Side-chain edits in a minibinder against a Pseudomonas DUF3077 protein

The starting design is an 83-residue, three-helix minibinder that lays its first two helices against a helical surface of a DUF3077 domain-containing protein from Pseudomonas.

Target: MVKKLVPDPPVFSLSSRGSTIDCHETQLAHVSDLLRCAGATVYEGGDALNGQQRDLIMASMHLISQAQGVIDQMLDRMSQSTR

Starting design: NSMKKLKKMIKSIQKILSVARLIIQKNPDLSLEKLQNFYNSLVDMRDAFKKVFKDDDSEEVKEIIEAFEYLLKELEEKIKAKQ

Predicted structure:
Amino acid sequence: MVKKLVPDPPVFSLSSRGSTIDCHETQLAHVSDLLRCAGATVYEGGDALNGQQRDLIMASMHLISQAQGVIDQMLDRMSQSTR
Amino acid sequence: NSMKKLKKMIKSIQKILSVARLIIQKNPDLSLEKLQNFYNSLVDMRDAFKKVFKDDDSEEVKEIIEAFEYLLKELEEKIKAKQ
């Protein structure tokens, strides 16, 4: 269960970037990074495992890939919707 | 050794399922194709999980199976609504 989306410190002080970062975008980017880390942990735990465990790893990696794709689309929509 | 690796897999799978639930809840307008892809991946994960942990009666394993079934039911309803 995802307990919370933790807000990051403001990035407004980084004027050299030339862009405004939405707090929701920052939170989704952190969720995407957590998914990559969870996927890497599942993959490393599965090396040299039997075929059943390998099937679980592969299915998990497919789900993670699909979830990351949706998160990327959410981030694109948020950056296009200037409010 | 190998029991510790399986326990780490359980914790990672819990995180993955929590993120998947968040994504589905935050995107009520997911396309039928994306919903079906999530559904198929979750079915594969659930079936592989049950095979890997078939002899495990722990509460953590039971809770993960229930989480799979909850998400699959939610997705099934959303898929029917778009057909």

On the binder's first helix, Met9, Ile13, Ile16, Val19 and Ile23 meet mostly nonpolar target residues. The following loop reaches target Val70, Met74 and Arg77. On the second helix, Phe38, Ser41, Leu42 and Met45 surround target Leu63, while Ala48, Phe49 and Val52 cover target Leu56. All structures and outcomes here are computed, not measured. Each round edits the best design so far, the incumbent, and is compared with it.

1. L30F with F38V is predicted to impair binding severely. No reliable complex emerges. In the incumbent, loop residue Leu30 touches target Val70, and Phe38 spans target Leu63, Gln66, Ala67 and Val70. A short, branched valine may cover this patch poorly, or the new ring may crowd the loop.

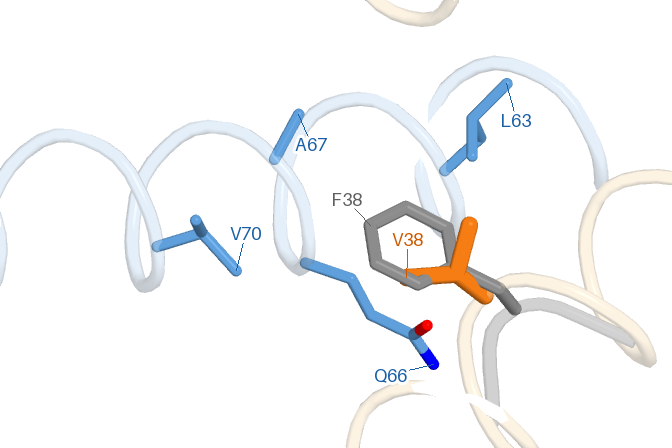
F38V beside target Leu63, Gln66, Ala67 and Val70, with the old side chain gray, the new one orange and target residues blue. Only one of the repeated predictions is pictured each time, with dashes for its possible hydrogen bonds; the description keeps to bonds found in a majority of the models.

2. S12E and F49L together are predicted to impair binding greatly. The placement becomes uncertain. Binder Ser12 only grazes target Ala38, Thr41 and Val42, a neighborhood with no positive partner for glutamate. Removing the ring of binder Phe49 could also loosen its packing on target Leu56.

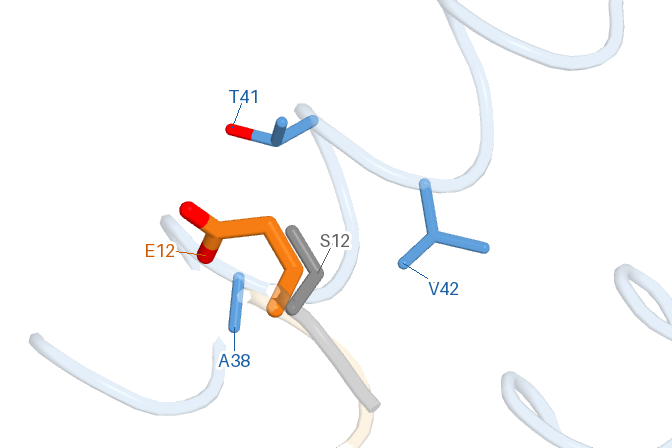
S12E, overlaid on the earlier pose, near target Ala38, Thr41 and Val42.

3. The combination of M9I, I13L, S18W and F38G is predicted to impair binding sharply. The model finds no dependable arrangement. Binder Met9 had contacted target Leu49 and Ile57, and binder Ile13 target Leu56; Ser18 had no persistent partner. Glycine, which removes the side chain at 38 and tends to destabilize helices, is a plausible but unisolated cause.

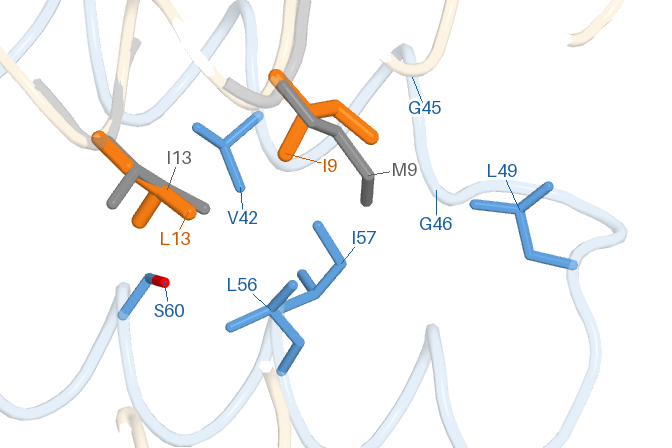
M9I and I13L, overlaid on the earlier pose, near target Val42, Leu49, Leu56 and Ile57.

4. L6Y, N37Y, S41L and M45V are predicted to impair binding heavily. No convincing complex forms. The tyrosines replace marginal contacts with target Gln53 and Gln66. Leucine lacks the hydroxyl that binder Ser41 offers target Gln66, and valine may fall short of target Ala59, Ser60 and Leu63, which binder Met45 reaches.

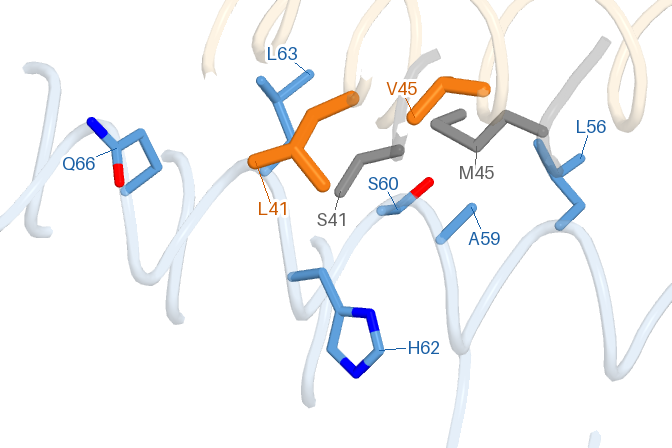
M45V and S41L beside target Ala59, Ser60, Leu63 and Gln66.

5. R21I, F38L, S41T and E74K are jointly predicted to improve binding. Binder Thr41 keeps the hydrogen bond to target Gln66 and packs against His62, Leu63 and Gln66, plausibly helped by its extra methyl group. Binder Leu38 retains only target Gln66, while Ile21 and Lys74 make no lasting contact. The binder shifts, bringing Ile10 onto target Leu56 and moving Ile13 from there to target Val42. No single edit can be credited, and all four carry forward.

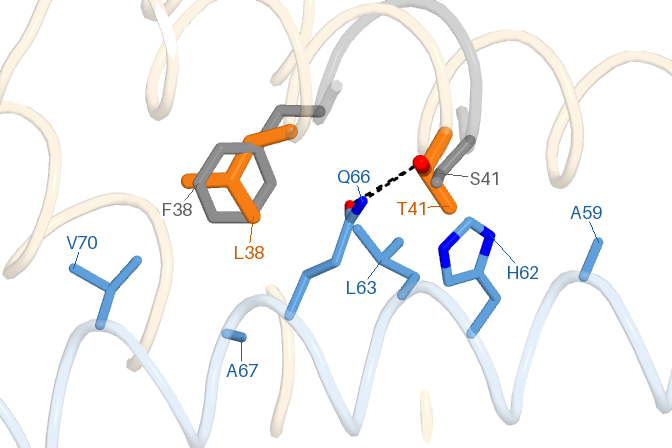
F38L and S41T beside target His62, Leu63, Gln66 and Ala67.

6. The pair L22F and M45R is predicted to impair binding drastically. The binder no longer docks reliably. Its Leu22 has no regular target partner, but Met45 lies against target Ser60 and Leu63. Arginine there probably forces a charge into a site suited to an uncharged chain.

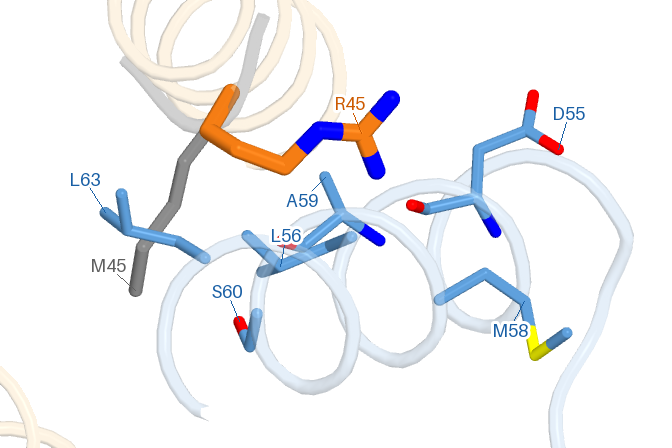
M45R, overlaid on the earlier pose, near target Ala59, Ser60 and Leu63.

7. N37H plus F53L is predicted to impair binding markedly. The bound position is left unresolved. Binder Asn37 and Phe53 merely brush target Gln66 and Leu56, respectively, so the contacts do not explain so large a loss.

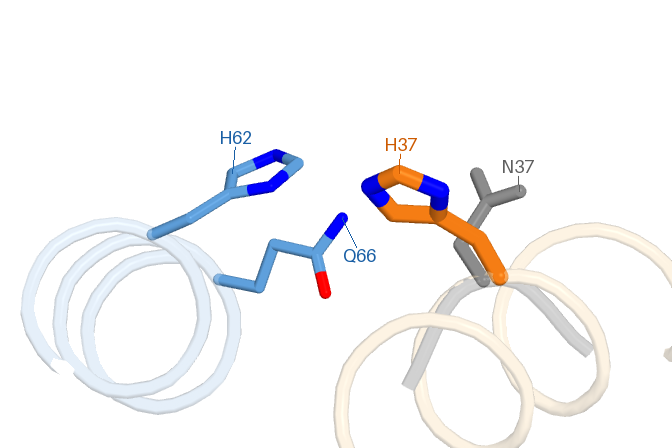
N37H, overlaid on the earlier pose, near target His62 and Gln66.

8. K26E, I64A, L71D and A81E are predicted to leave binding essentially unchanged. None of these binder positions, three of them on the third helix, steadily touches the target before or after. Elsewhere, small contact gains accompany a loss between binder Met45 and target Leu63. The incumbent stays.

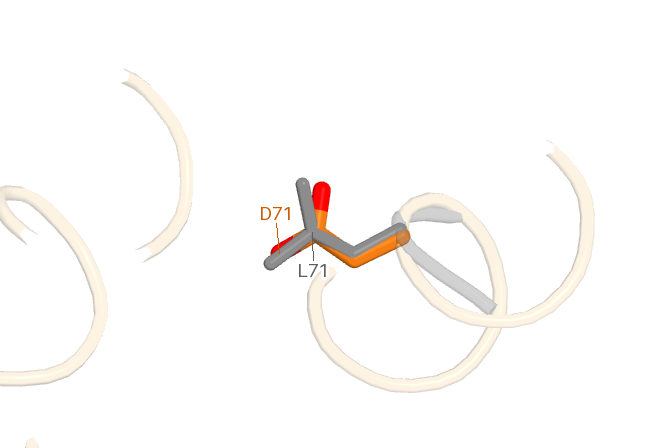
L71D, with no target residue close enough to be drawn.

9. L17Q with D29E is predicted to impair binding. Binder Glu29 forms a salt bridge with target Arg77, which Asp29 had scarcely touched. However, polar Gln17 gives up the leucine's packing on target Leu63 and Ile64, and the binder shifts. The lost nonpolar contact appears to outweigh the new charge pair.

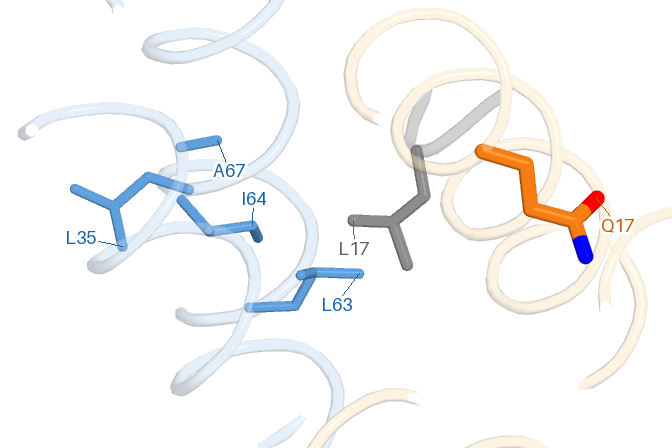
L17Q near target Leu35, Leu63, Ile64 and Ala67.

10. Together, S2N and I23K are predicted to improve binding. Binder position 2 remains away from the target. Ile23, by now only loosely engaged, becomes a lysine that hydrogen-bonds to target Gln27 and packs on Leu28 and Val31. A hydrocarbon stem with a polar tip suits this mixed patch, making it the likelier contributor. Both edits join the incumbent.

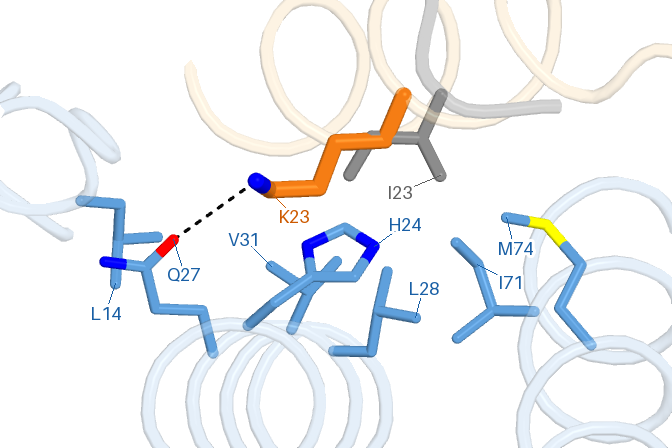
I23K near target Gln27, Leu28 and Val31.

11. L6N and V52Q are predicted to impair binding substantially. No trustworthy complex results. Binder Leu6 had rested on target Gln53, Leu56 and Ile57, and binder Val52 on target Gln52, Gln53 and Leu56. Two polar amides presumably make poor cover for the target leucine they share.

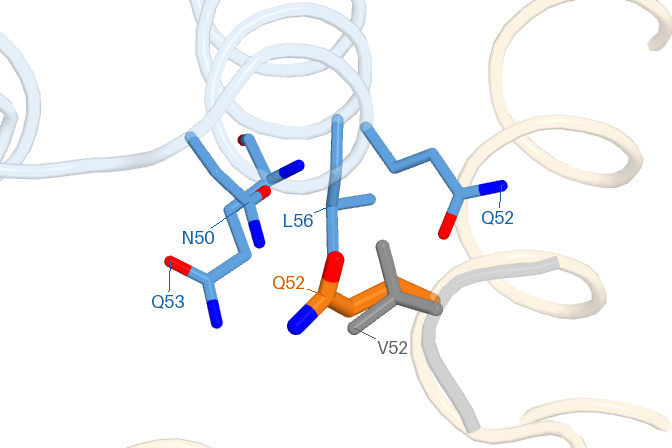
V52Q, overlaid on the earlier pose, near target Gln52, Gln53 and Leu56.

12. I13V combined with L30T is predicted to improve binding. Binder Val13 keeps target Ile64 but releases Val42, and Thr30 only skims target Val70, where leucine had packed. Smaller side chains might ease the fit, but these reduced contacts do not themselves explain the gain. Both edits are retained.

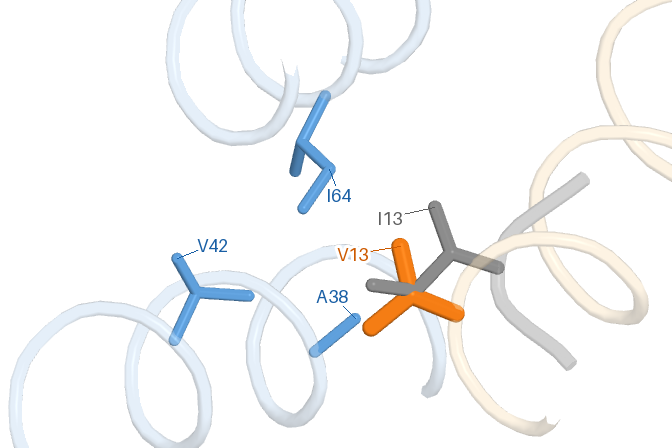
I13V near target Ala38, Val42 and Ile64.

13. A20V and K23R are predicted to impair binding strongly. Binder Val20 adds target Ala67 to the alanine's partners, Leu35 and Ile71. Binder Arg23 preserves the bond to target Gln27 but no longer packs on Val31, and gains Met74. Further along the helix, Leu6, Met9 and Leu17 each lose a target contact, suggesting that the added bulk unseats it.

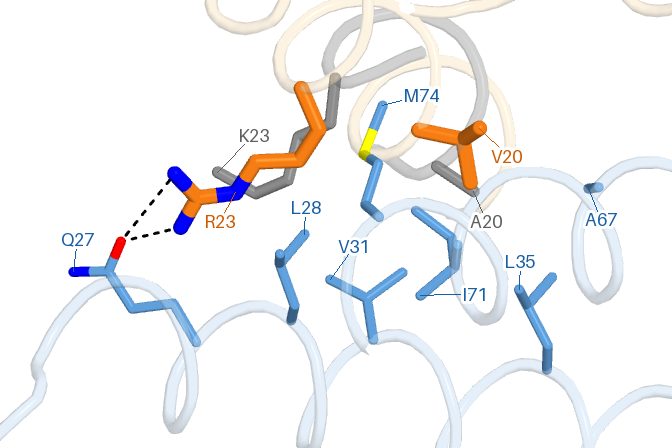
K23R and A20V beside target Gln27, Leu28, Val31, Leu35 and Ile71.

14. The set L38G, T41V, D44H and E66F is predicted to impair binding profoundly. The model cannot place the binder with confidence. Glycine removes the side chain lying on target Gln66 and Ala67, and valine, though shaped like binder Thr41, has no hydroxyl for target Gln66. Either could matter; binder Asp44 and Glu66 had little or no target contact.

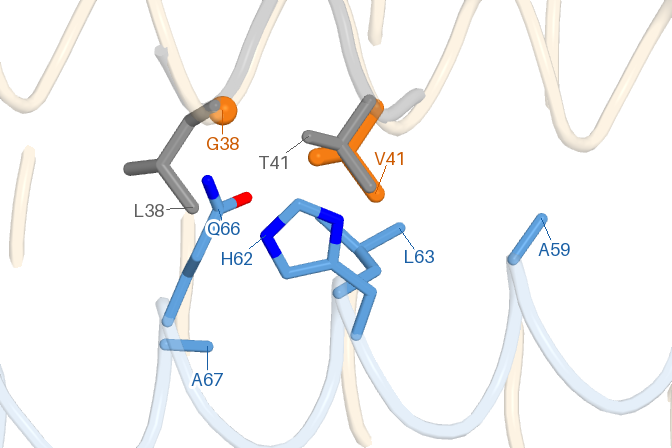
T41V and L38G, overlaid on the earlier pose, near target His62, Leu63, Gln66 and Ala67.

15. L38F, F49L, E69K and Y70F are predicted to impair binding considerably. Yet binder position 38 still meets target Gln66 and Ala67, position 49 still meets target Leu56, and the third-helix edits touch no target residue. Binder Met45 gains partners while Ile21 loses target Leu63. These changes offer no clear explanation, although F49L also featured in round 2.

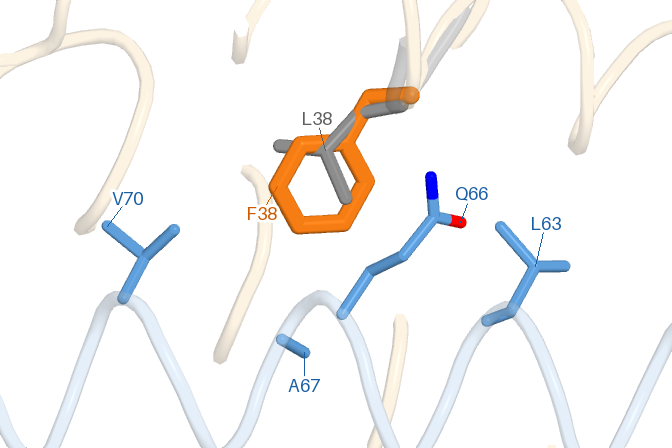
L38F beside target Leu63, Gln66, Ala67 and Val70.

16. I10L with L17Y is predicted to impair binding severely. The binder is displaced: position 10 moves from target Leu56 to Leu35, and position 17 from target Leu63 and Ile64 to Ala38. Binder Lys23 also loses its hydrogen bond to target Gln27. Tyrosine may be too large for the leucine's site.

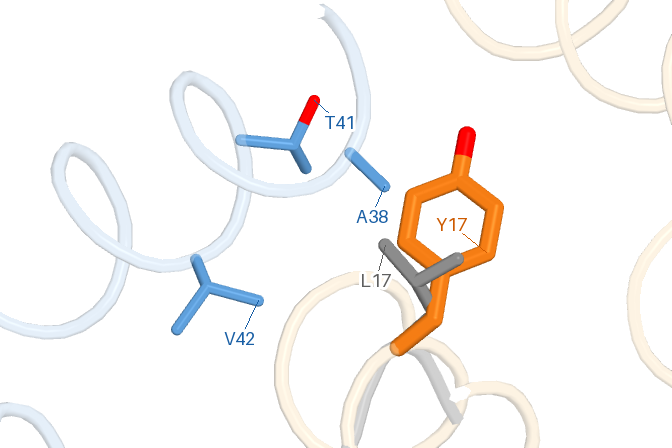
L17Y, with the old binder overlaid on the new pose, near target Ala38, Thr41 and Val42.

The best design is the incumbent from round 12, carrying S2N, I13V, R21I, I23K, L30T, F38L, S41T and E74K. Its interface is confidently modelled, and it is predicted to bind far better than the starting design.

Final design: NNMKKLKKMIKSVQKILSVAILKIQKNPDTSLEKLQNLYNTLVDMRDAFKKVFKDDDSEEVKEIIEAFEYLLKKLEEKIKAKQ

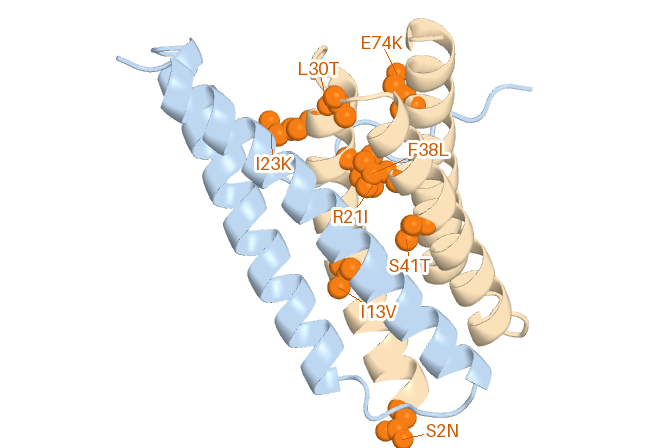
The final complex, with the target pale blue, the binder pale orange and side chains that differ from the start as orange spheres.

The predictions favor a largely nonpolar face made from two helices. Binder Leu6, Ile10, Ala48, Phe49 and Val52 enclose target Leu56. Binder Val13, Leu17, Ile21 and Leu42 cover target Leu63 and Ile64, with flexible Met45 alongside on target Ser60. Binder Met9, Ile16, Ala20 and Ile24 extend the surface from target Val42 and Leu35 to Val70 and Ile71, and binder Leu38 rests on target Gln66 and Ala67.

Polar groups are favored where they have a partner: binder Thr41 with target Gln66, binder Lys23 with target Gln27, and binder Asp29 in a salt bridge with target Arg77.

Because edits always came in groups, the cautions are inferences. The predictions argue against polar or charged replacements at binder positions 6, 17, 45 and 52, extra bulk at 17 and 20, glycine or valine at 38, leucine at 49, and removal of the hydroxyl at 41. They favor well-fitted side chains of moderate size over simply adding contacts.